The target is the PrcB C-terminal domain-containing protein from Mediterraneibacter.

Target sequence (possibly a single domain): MERKKQSMWKTFALAFCLLLSLEAGGCVRQEKKNSEQHELEIKVVTEEAIPEELMSLIEKNKKTPFRLTFADQGKLYLAEGYGEQKTTGYSVEVDRLCETQETVYIHTGLLGPEKGEEKKEIATYPYVVVELEETEKNIRFE

Starting nanobody, numbered sequentially along its chain: QVQLVESGGGLVQAEGSLRLSCLVSGDTSSFGRVGWYRQAPGKQREFVARINALGVPRYADSVRGRFTISKDNSKKTLYLQMGSLQPEDTAVYYCRLRRLGDYWGQGTQVTVSS

Computed backbone of the complex, before any changes:
């Protein structure tokens, strides 16, 4: 199920995003035909709270951009990584998390170091993990 | 629309401590990247500390070891615990939120006397 859904999601997300990419904003401010979207509480999971198996998958995939879903004990985890960065100071921020009757949408962005922030010239692998209640809905990374 | 309201500034003697708070309202979720900046008279606004969505803090060199940033998602409040304060820390301190936009608070004055 995840393998087939992952492939179909990437295909649909790309085509859908092409039609709306210039107008991207918050979930309720996008120009979409299906505007009945409900914002979800964004529950970012700390590293200590990530299930061990999911952490292993993140470590395995971290060097290139990745998107993962992982169900555990009644929860659904959405993970997105941006691959290798040249320095410290990068973080992944969740810009939007919302749902329709059929689909959960998540959008993230990568932010770099602040001006005046100490940074080191070492490789880093920024990612974020968001927790939801387990759902039958499709998951779409935008 | 998002609003940021700082509080907790004031006058304190050198080596003293203050705790700043920033209440975030109007957002439907937890924080994105949130942080503190400061501006001393006649100087540019400078970075002090930030905390990302994973709870990882970062600090300017000038405050590392003396200041601690934290947040309480349930209260939608960002904190800056400032210790070992020096006259050079005198500034207006601003709360900043980066998520879908870039939001700033009105600032709170911190004055450290020698």
């Amino acid at each position: 199920m995840e393998r087939k859904k992952q492939s179909m999601w990437k295909t649909f997300a790309l085509a859908f995003c092409l039609l709306l990419s210039l107008e991207a904003g918050g979930c309720v401010r996008q120009e979409k035909k299906n505007s009945e979207q409900h914002e979800l509480e964004i529950k970012v999971v700390t590293e200590e709270a990530i299930p061990e198996e999911l952490m292993s998958l993140i470590e395995k995939n971290k060097k290139t951009p990745f998107r993962l879903t992982f169900a555990d004990q009644g929860k659904l985890y959405l993970a997105e990584g941006y691959g290798e960065q040249k320095t410290t100071g990068y973080s992944v921020e969740v810009d939007r998390l919302c749902e329709t009757q059929e689909t959960v949408y998540i959008h993230t962005g990568l932010l770099g170091p602040e001006k005046g922030e100490e940074k080191k010239e070492i490789a880093t692998y920024p990612y974020v993990v968001v927790e939801l209640e387990e759902t039958e809905k499709n998951i779409r990374f935008e | 629309q998002v609003q940021l309201v700082e509080s907790g500034g004031g006058l304190v003697q050198a080596e003293g401590s203050l705790r700043l708070s920033c209440l975030v309202s109007g957002d439907t979720s937890s924080f994105g990247r949130v942080g503190w900046y400061r501006q001393a008279p006649g100087k540019q606004r400078e970075f002090v500390a930030r905390i990302n969505a994973l709870g990882v803090p970062r600090y300017a060199d000038s405050v590392r070891g003396r200041f601690t940033i934290s947040k309480d998602n349930s209260k939608k409040t960002l904190y800056l615990q400032m210790g070992s304060l020096q006259p050079e820390d005198t500034a207006v301190y601003y709360c900043r939120l980066r998520r879908l936009g870039d939001y700033w608070g009105q600032g709170t004055q911190v004055t450290v006397s020698s």

Nothing here has been tested at the bench: all structures and effects on binding are computed.

## Mutant 1: A53H, R98V

The binder's Ala53, in CDR2, rests against target Val44. Its Arg98, in CDR3, lies on target Leu111 and forms a salt bridge with Glu114. Following A53H and R98V, the complex shows impaired predicted binding, so the starting design remains the parent.

The mutant cannot be placed on the target reliably, leaving its contacts unknown. Valine cannot form a salt bridge, but either replacement could be responsible.

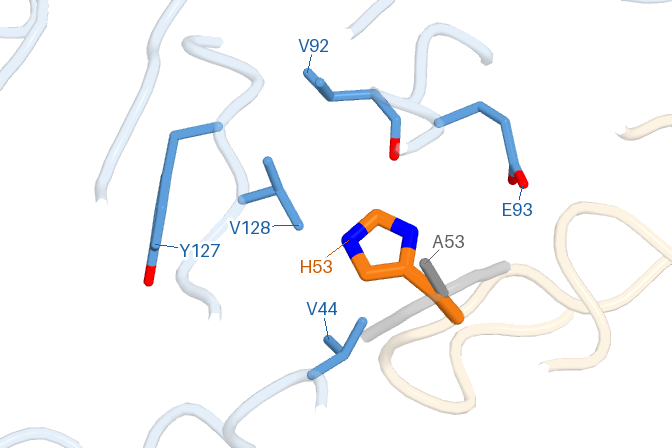
A53H near target Val44, Glu93 and Tyr127, with the old side chain gray, the new one orange and target residues blue. Dashes in these pictures mark polar contacts in a single prediction; some don't hold up in repeat predictions, and the text doesn't count them.

## Mutant 2: R58G, R99F

Arg58 in CDR2 pairs with target Glu117 and hydrogen-bonds to the Glu118 backbone, while Arg99 in CDR3 only grazes target Ile42, Val94 and Asp95. Under R58G and R99F, predicted affinity moves upward, and this mutant becomes the parent.

Phe99 settles against target Ile42, whereas Gly58 hardly reaches Glu117. Binder Leu54 shifts from target Val44 to Tyr127. The new hydrophobic contact may outweigh the lost salt bridge, though neither replacement is tried alone.

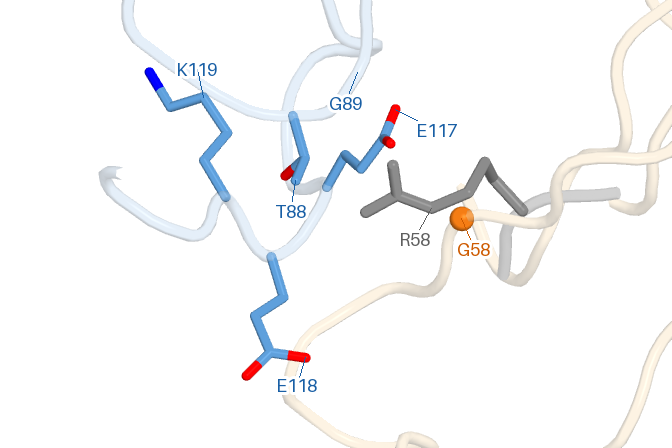
R58G beside target Glu117, Glu118 and Lys119.

## Mutant 3: N52D

Asn52 in CDR2 sits against Ser91, on a target strand. Once N52D is introduced, the modelled interaction strengthens, and the replacement is carried forward.

Asp52 makes the same contact, so the contacts do not explain the gain. A carboxylate might accept a hydrogen bond from the serine more readily than an amide does.

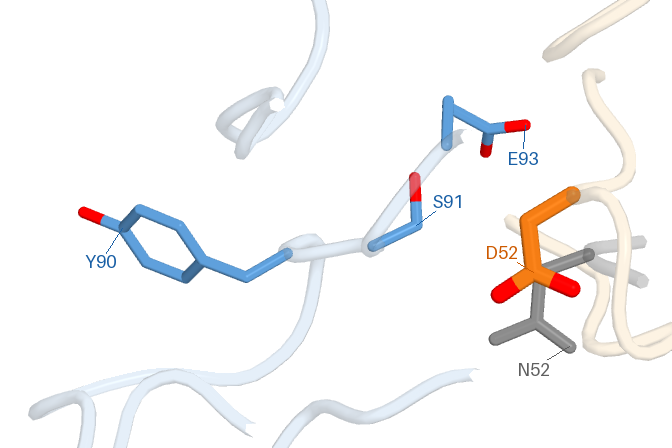
N52D with target Tyr90, Ser91 and Glu93.

## Mutant 4: A53F, R98Y

In the parent, Ala53 touches target Val44 and Arg98 pairs with target Glu114. With A53F and R98Y included, the binder is expected to track the parent closely, and neither is kept.

Phe53 spreads over target Val44, Glu93 and Val94, Tyr98 lies on Leu111, and binder Asp52 gains a hydrogen bond to Ser91. These additions may just offset the lost salt bridge.

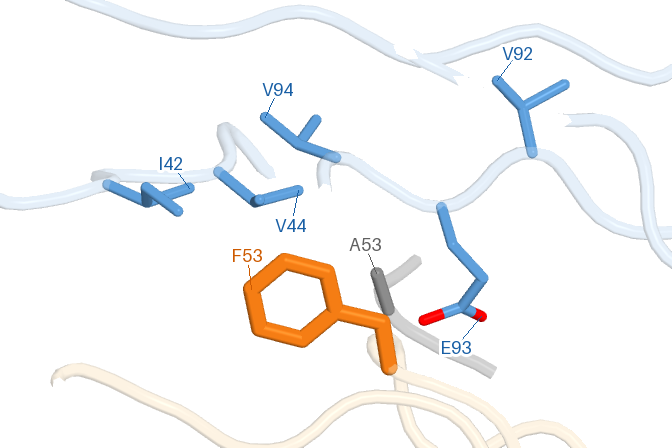
A53F among target Val44, Glu93 and Val94.

## Mutant 5: L100G, G101R

In CDR3, Leu100 leans on target Asp95, and Gly101 has no lasting contact. Following L100G and G101R, the complex shows improved predicted binding, making this the new parent.

The Gly100 backbone hydrogen-bonds to target Glu93, and binder Arg98 switches its salt bridge from Glu114 to Glu93. Glycine may let the loop approach the strand more closely. Arg101 finds no stable partner, although its charge could suit this acidic surface from a distance.

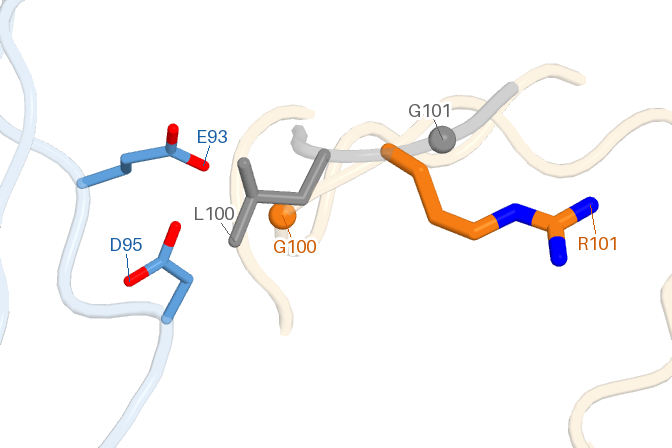
L100G and G101R near target Glu93 and Asp95.

## Mutant 6: R33D, G100K

Arg33 in CDR1 hydrogen-bonds to target Ser91 and the backbones of Gly89 and Gly112, lies against Leu111 and pairs with Glu114. Binder Gly100 holds target Glu93 through its backbone. Under R33D and G100K, computed affinity falls steeply, and the parent stands.

Asp33 keeps only the Ser91 and Leu111 contacts. Lys100 pairs with target Glu39 and touches Asp95, but the bond to Glu93 is gone. Dismantling the arginine's network and putting a negative charge near Glu114 probably accounts for much of the loss.

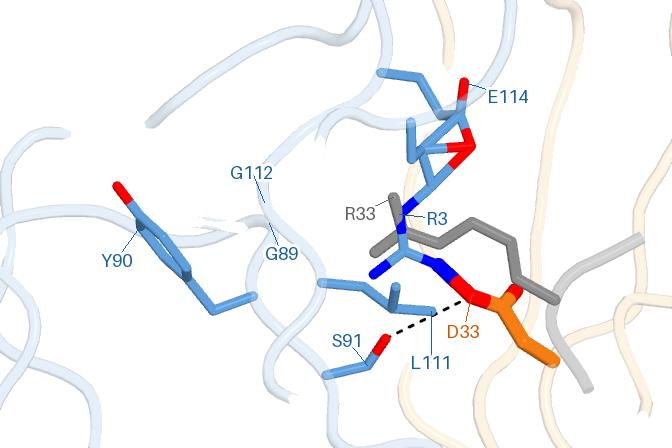
R33D with target Gly89, Ser91, Leu111, Gly112 and Glu114.

## Mutant 7: S29L, R98W

Ser29 in CDR1 touches target Glu41 and Ile42 and hydrogen-bonds to the latter's backbone. Binder Arg98 contacts target Glu93 and Leu111. Once S29L and R98W are introduced, the predicted interaction persists essentially unaltered, so the parent is retained.

Trp98 hydrogen-bonds to Glu93 and still covers Leu111, apparently doing much of the arginine's job. Leu29 makes no lasting contact and Gly100 loses its backbone bond, but binder Phe31 now reaches target Ile42, which may compensate.

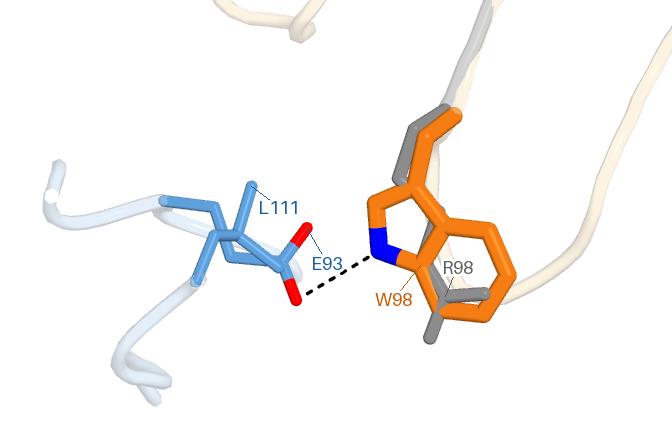
R98W with target Glu93 and Leu111, the old binder laid onto the new pose.

## Mutant 8: S30I, R33N, G58A

Ser30 in CDR1 hydrogen-bonds to the target's Ile42 backbone, Arg33 ties together the region from Gly89 to Glu114, and Gly58 skims Glu117. With S30I, R33N and G58A included, the binder is predicted to underperform the parent by a wide margin and is dropped.

Ala58 gains contact with Glu117, but Asn33 only brushes Ser91 and Leu111, and binder residues 29 and 30 both lose their bonds to Ile42. Asparagine is neutral, which suggests that avoiding repulsion at position 33 is not enough, though the other replacements cloud the comparison.

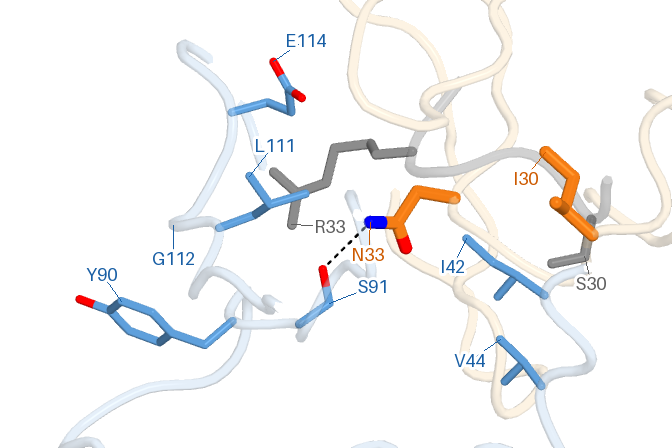
R33N and S30I with target Ile42, Ser91, Leu111 and Glu114.

## Mutant 9: D52L, L54G

In CDR2, Asp52 meets target Ser91 and Leu54 meets target Val44. Following D52L and L54G, the modelled complex shows severely impaired binding, and both are discarded.

Leu52 still touches Ser91, while Gly54 loses hold of the target. The likely costs are a missing hydrophobic contact and a nonpolar group beside the serine hydroxyl, in unknown proportions.

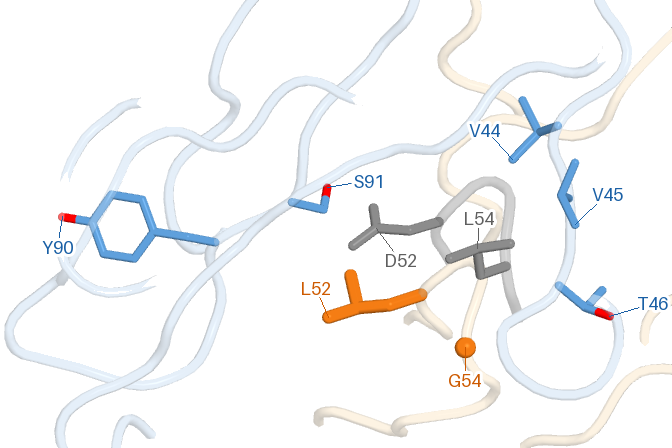
D52L and L54G near target Val44, Thr46 and Ser91.

## Mutant 10: S30L, R33Y, D52Y

The binder's Ser30 bonds to the target's Ile42 backbone, Arg33 holds its network around Glu114, and Asp52 touches Ser91. Under S30L, R33Y and D52Y, predicted affinity drops sharply, leaving the parent in place.

The binder shifts on the target. Tyr33 contacts only Glu114, with a hydrogen bond, Tyr52 stays on Ser91, Leu30 disengages, and Gly100 loses its bond to Glu93. The two rings may fit poorly, and tyrosine seems unable to supply arginine's charge and multiple hydrogen bonds.

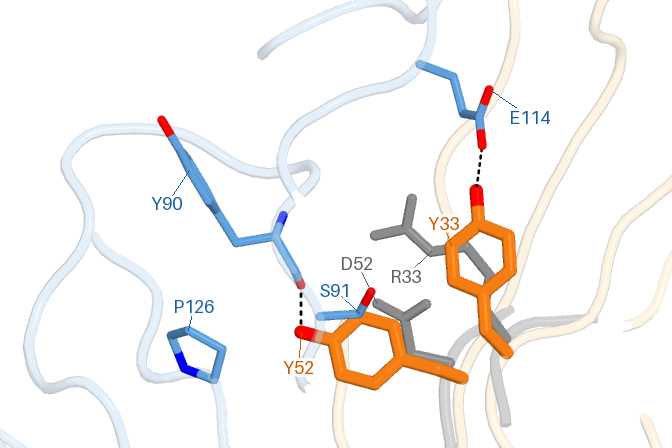
R33Y and D52Y with target Ser91 and Glu114, the old binder laid onto the new pose.

## Mutant 11: R50H, F99R

Arg50 in CDR2 forms a salt bridge with target Glu117, and Phe99 lies against target Ile42 and Asp95. Once R50H and F99R are introduced, the computed interaction holds about steady, and the parent is unchanged.

His50 touches and hydrogen-bonds to Glu117, while Arg99 makes only glancing contacts. New backbone hydrogen bonds, from binder Ser30 to target Ile42 and binder Asp61 to target Gly116, may balance the losses.

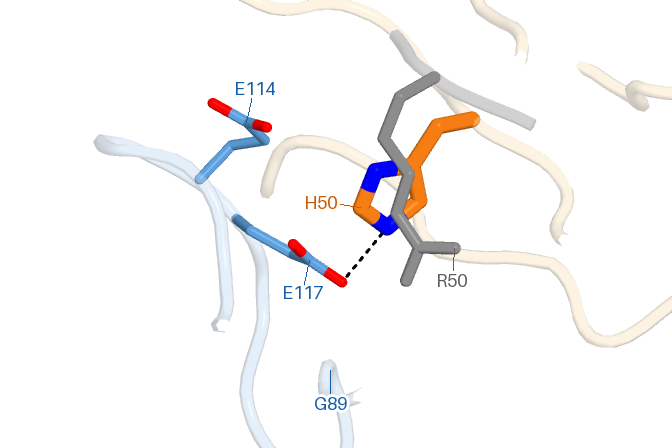
R50H with target Gly89, Glu114 and Glu117.

## Mutant 12: A53L

In the current parent, Ala53 has no consistent contact with the target. With A53L included, the binder is expected to match the parent, so alanine stays.

Leu53 reaches target Val44. Binder Leu54 already covers that valine, which may be why a second leucine adds little.

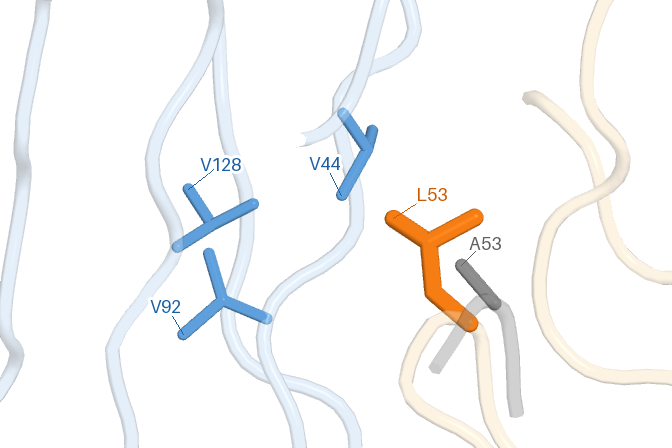
A53L near target Val44, Val92 and Val128.

## Mutant 13: S29F, F31V, G32S

In CDR1, Ser29 contacts target Glu41 and Ile42, while Phe31 and Gly32 have no regular partners. Following S29F, F31V and G32S, the complex shows improved predicted binding, and all three pass into the parent.

Val31 nestles against target Ile42 and Val44, and binder Leu54 gains Thr46. Phe29 and Ser32 make no lasting contact. The compact valine plausibly fits this hydrophobic patch better, although its neighbours may help by reshaping the loop.

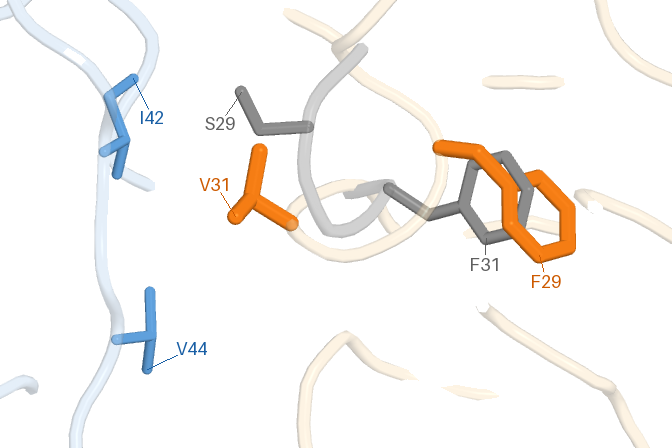
S29F and F31V with target Ile42 and Val44, the old binder laid onto the new pose.

## Mutant 14: F99R, G100Y

The binder's Phe99 covers target Ile42 and Asp95, and its Gly100 backbone bonds to Glu93. Under F99R and G100Y, predicted affinity moves downward, and the mutant is set aside.

Arg99 hydrogen-bonds to the target backbone at Val94 and Asp95, and Tyr100 touches Asp95 and bonds to its backbone too. These bonds apparently fail to repay the lost contacts. Since F99R is tolerated in mutant 11, suspicion falls more on Tyr100 or the combination.

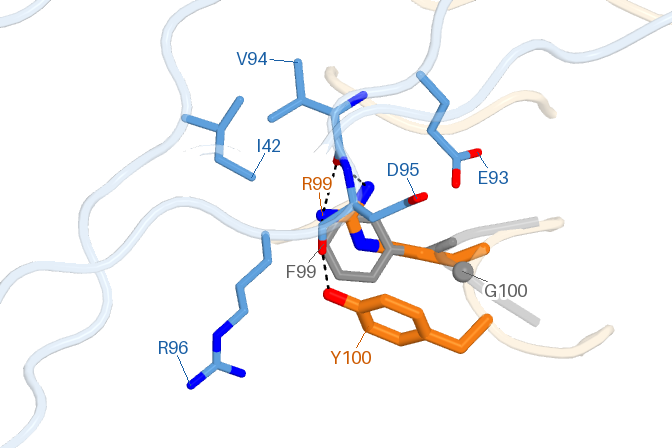
F99R and G100Y with target Ile42, Glu93, Val94 and Asp95.

## Mutant 15: G58K, R98Y

Gly58 lies just within reach of target Glu117, and Arg98 pairs with target Glu93 while resting on Leu111. Once G58K and R98Y are introduced, the modelled interaction weakens, and neither is adopted.

Lys58 touches Glu117 without forming a salt bridge, and Tyr98 contacts Glu93 and Leu111 with no polar bond. Binder Val31 also loses Val44, and Asp52 loses Ser91. R98Y is tolerated in mutant 4, so the cost may come from Lys58 or from losing the Glu93 pairing acquired since then.

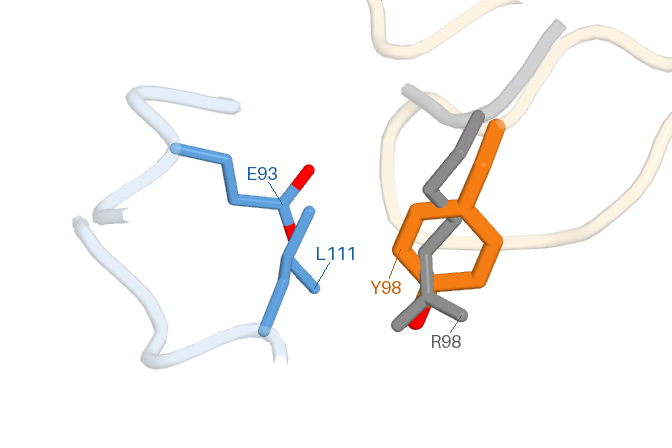
R98Y with target Glu93 and Leu111.

## What the target wants

The best design overall is mutant 13, which carries S29F, F31V, G32S, N52D, R58G, R99F, L100G and G101R. It has a confidently modelled interface and far better predicted binding than the starting nanobody.

Final sequence: QVQLVESGGGLVQAEGSLRLSCLVSGDTFSVSRVGWYRQAPGKQREFVARIDALGVPGYADSVRGRFTISKDNSKKTLYLQMGSLQPEDTAVYYCRLRFGRDYWGQGTQVTVSS

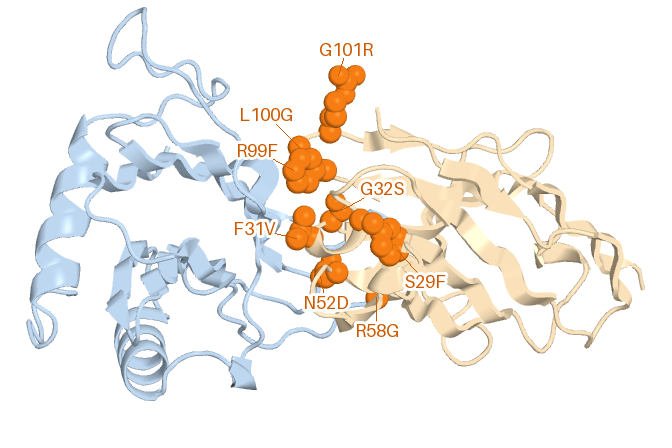
The final complex, with the target pale blue, the binder pale orange and side chains that differ from the start as orange spheres.

The predictions favor positive and hydrogen-bonding side chains facing the target's glutamates. Binder Arg33, Tyr37 and Arg96 converge on Glu114, while Arg98 pairs with Glu93, Arg50 with Glu117 and Arg64 with Glu118. Of these, only positions 33, 50 and 98 are varied. His50 and Trp98, which keep a hydrogen bond to their glutamate, appear tolerable.

The target's Ile42 and Val44 are best matched by hydrophobic groups, here binder Val31, Leu54 and Phe99, while extra bulk at position 53 brings no predicted benefit. Aspartate is favored at binder position 52, facing target Ser91, and is the only gain traced to a single replacement. Glycine appears to suit binder position 100, where the backbone bonds to target Glu93, and also position 58.

The predictions argue most strongly against replacing binder Arg33, and also against large side chains at 52 or 100, hydrophobic ones at 30 and removal of the Leu54 side chain. Each of these warnings rests on mutants with several replacements.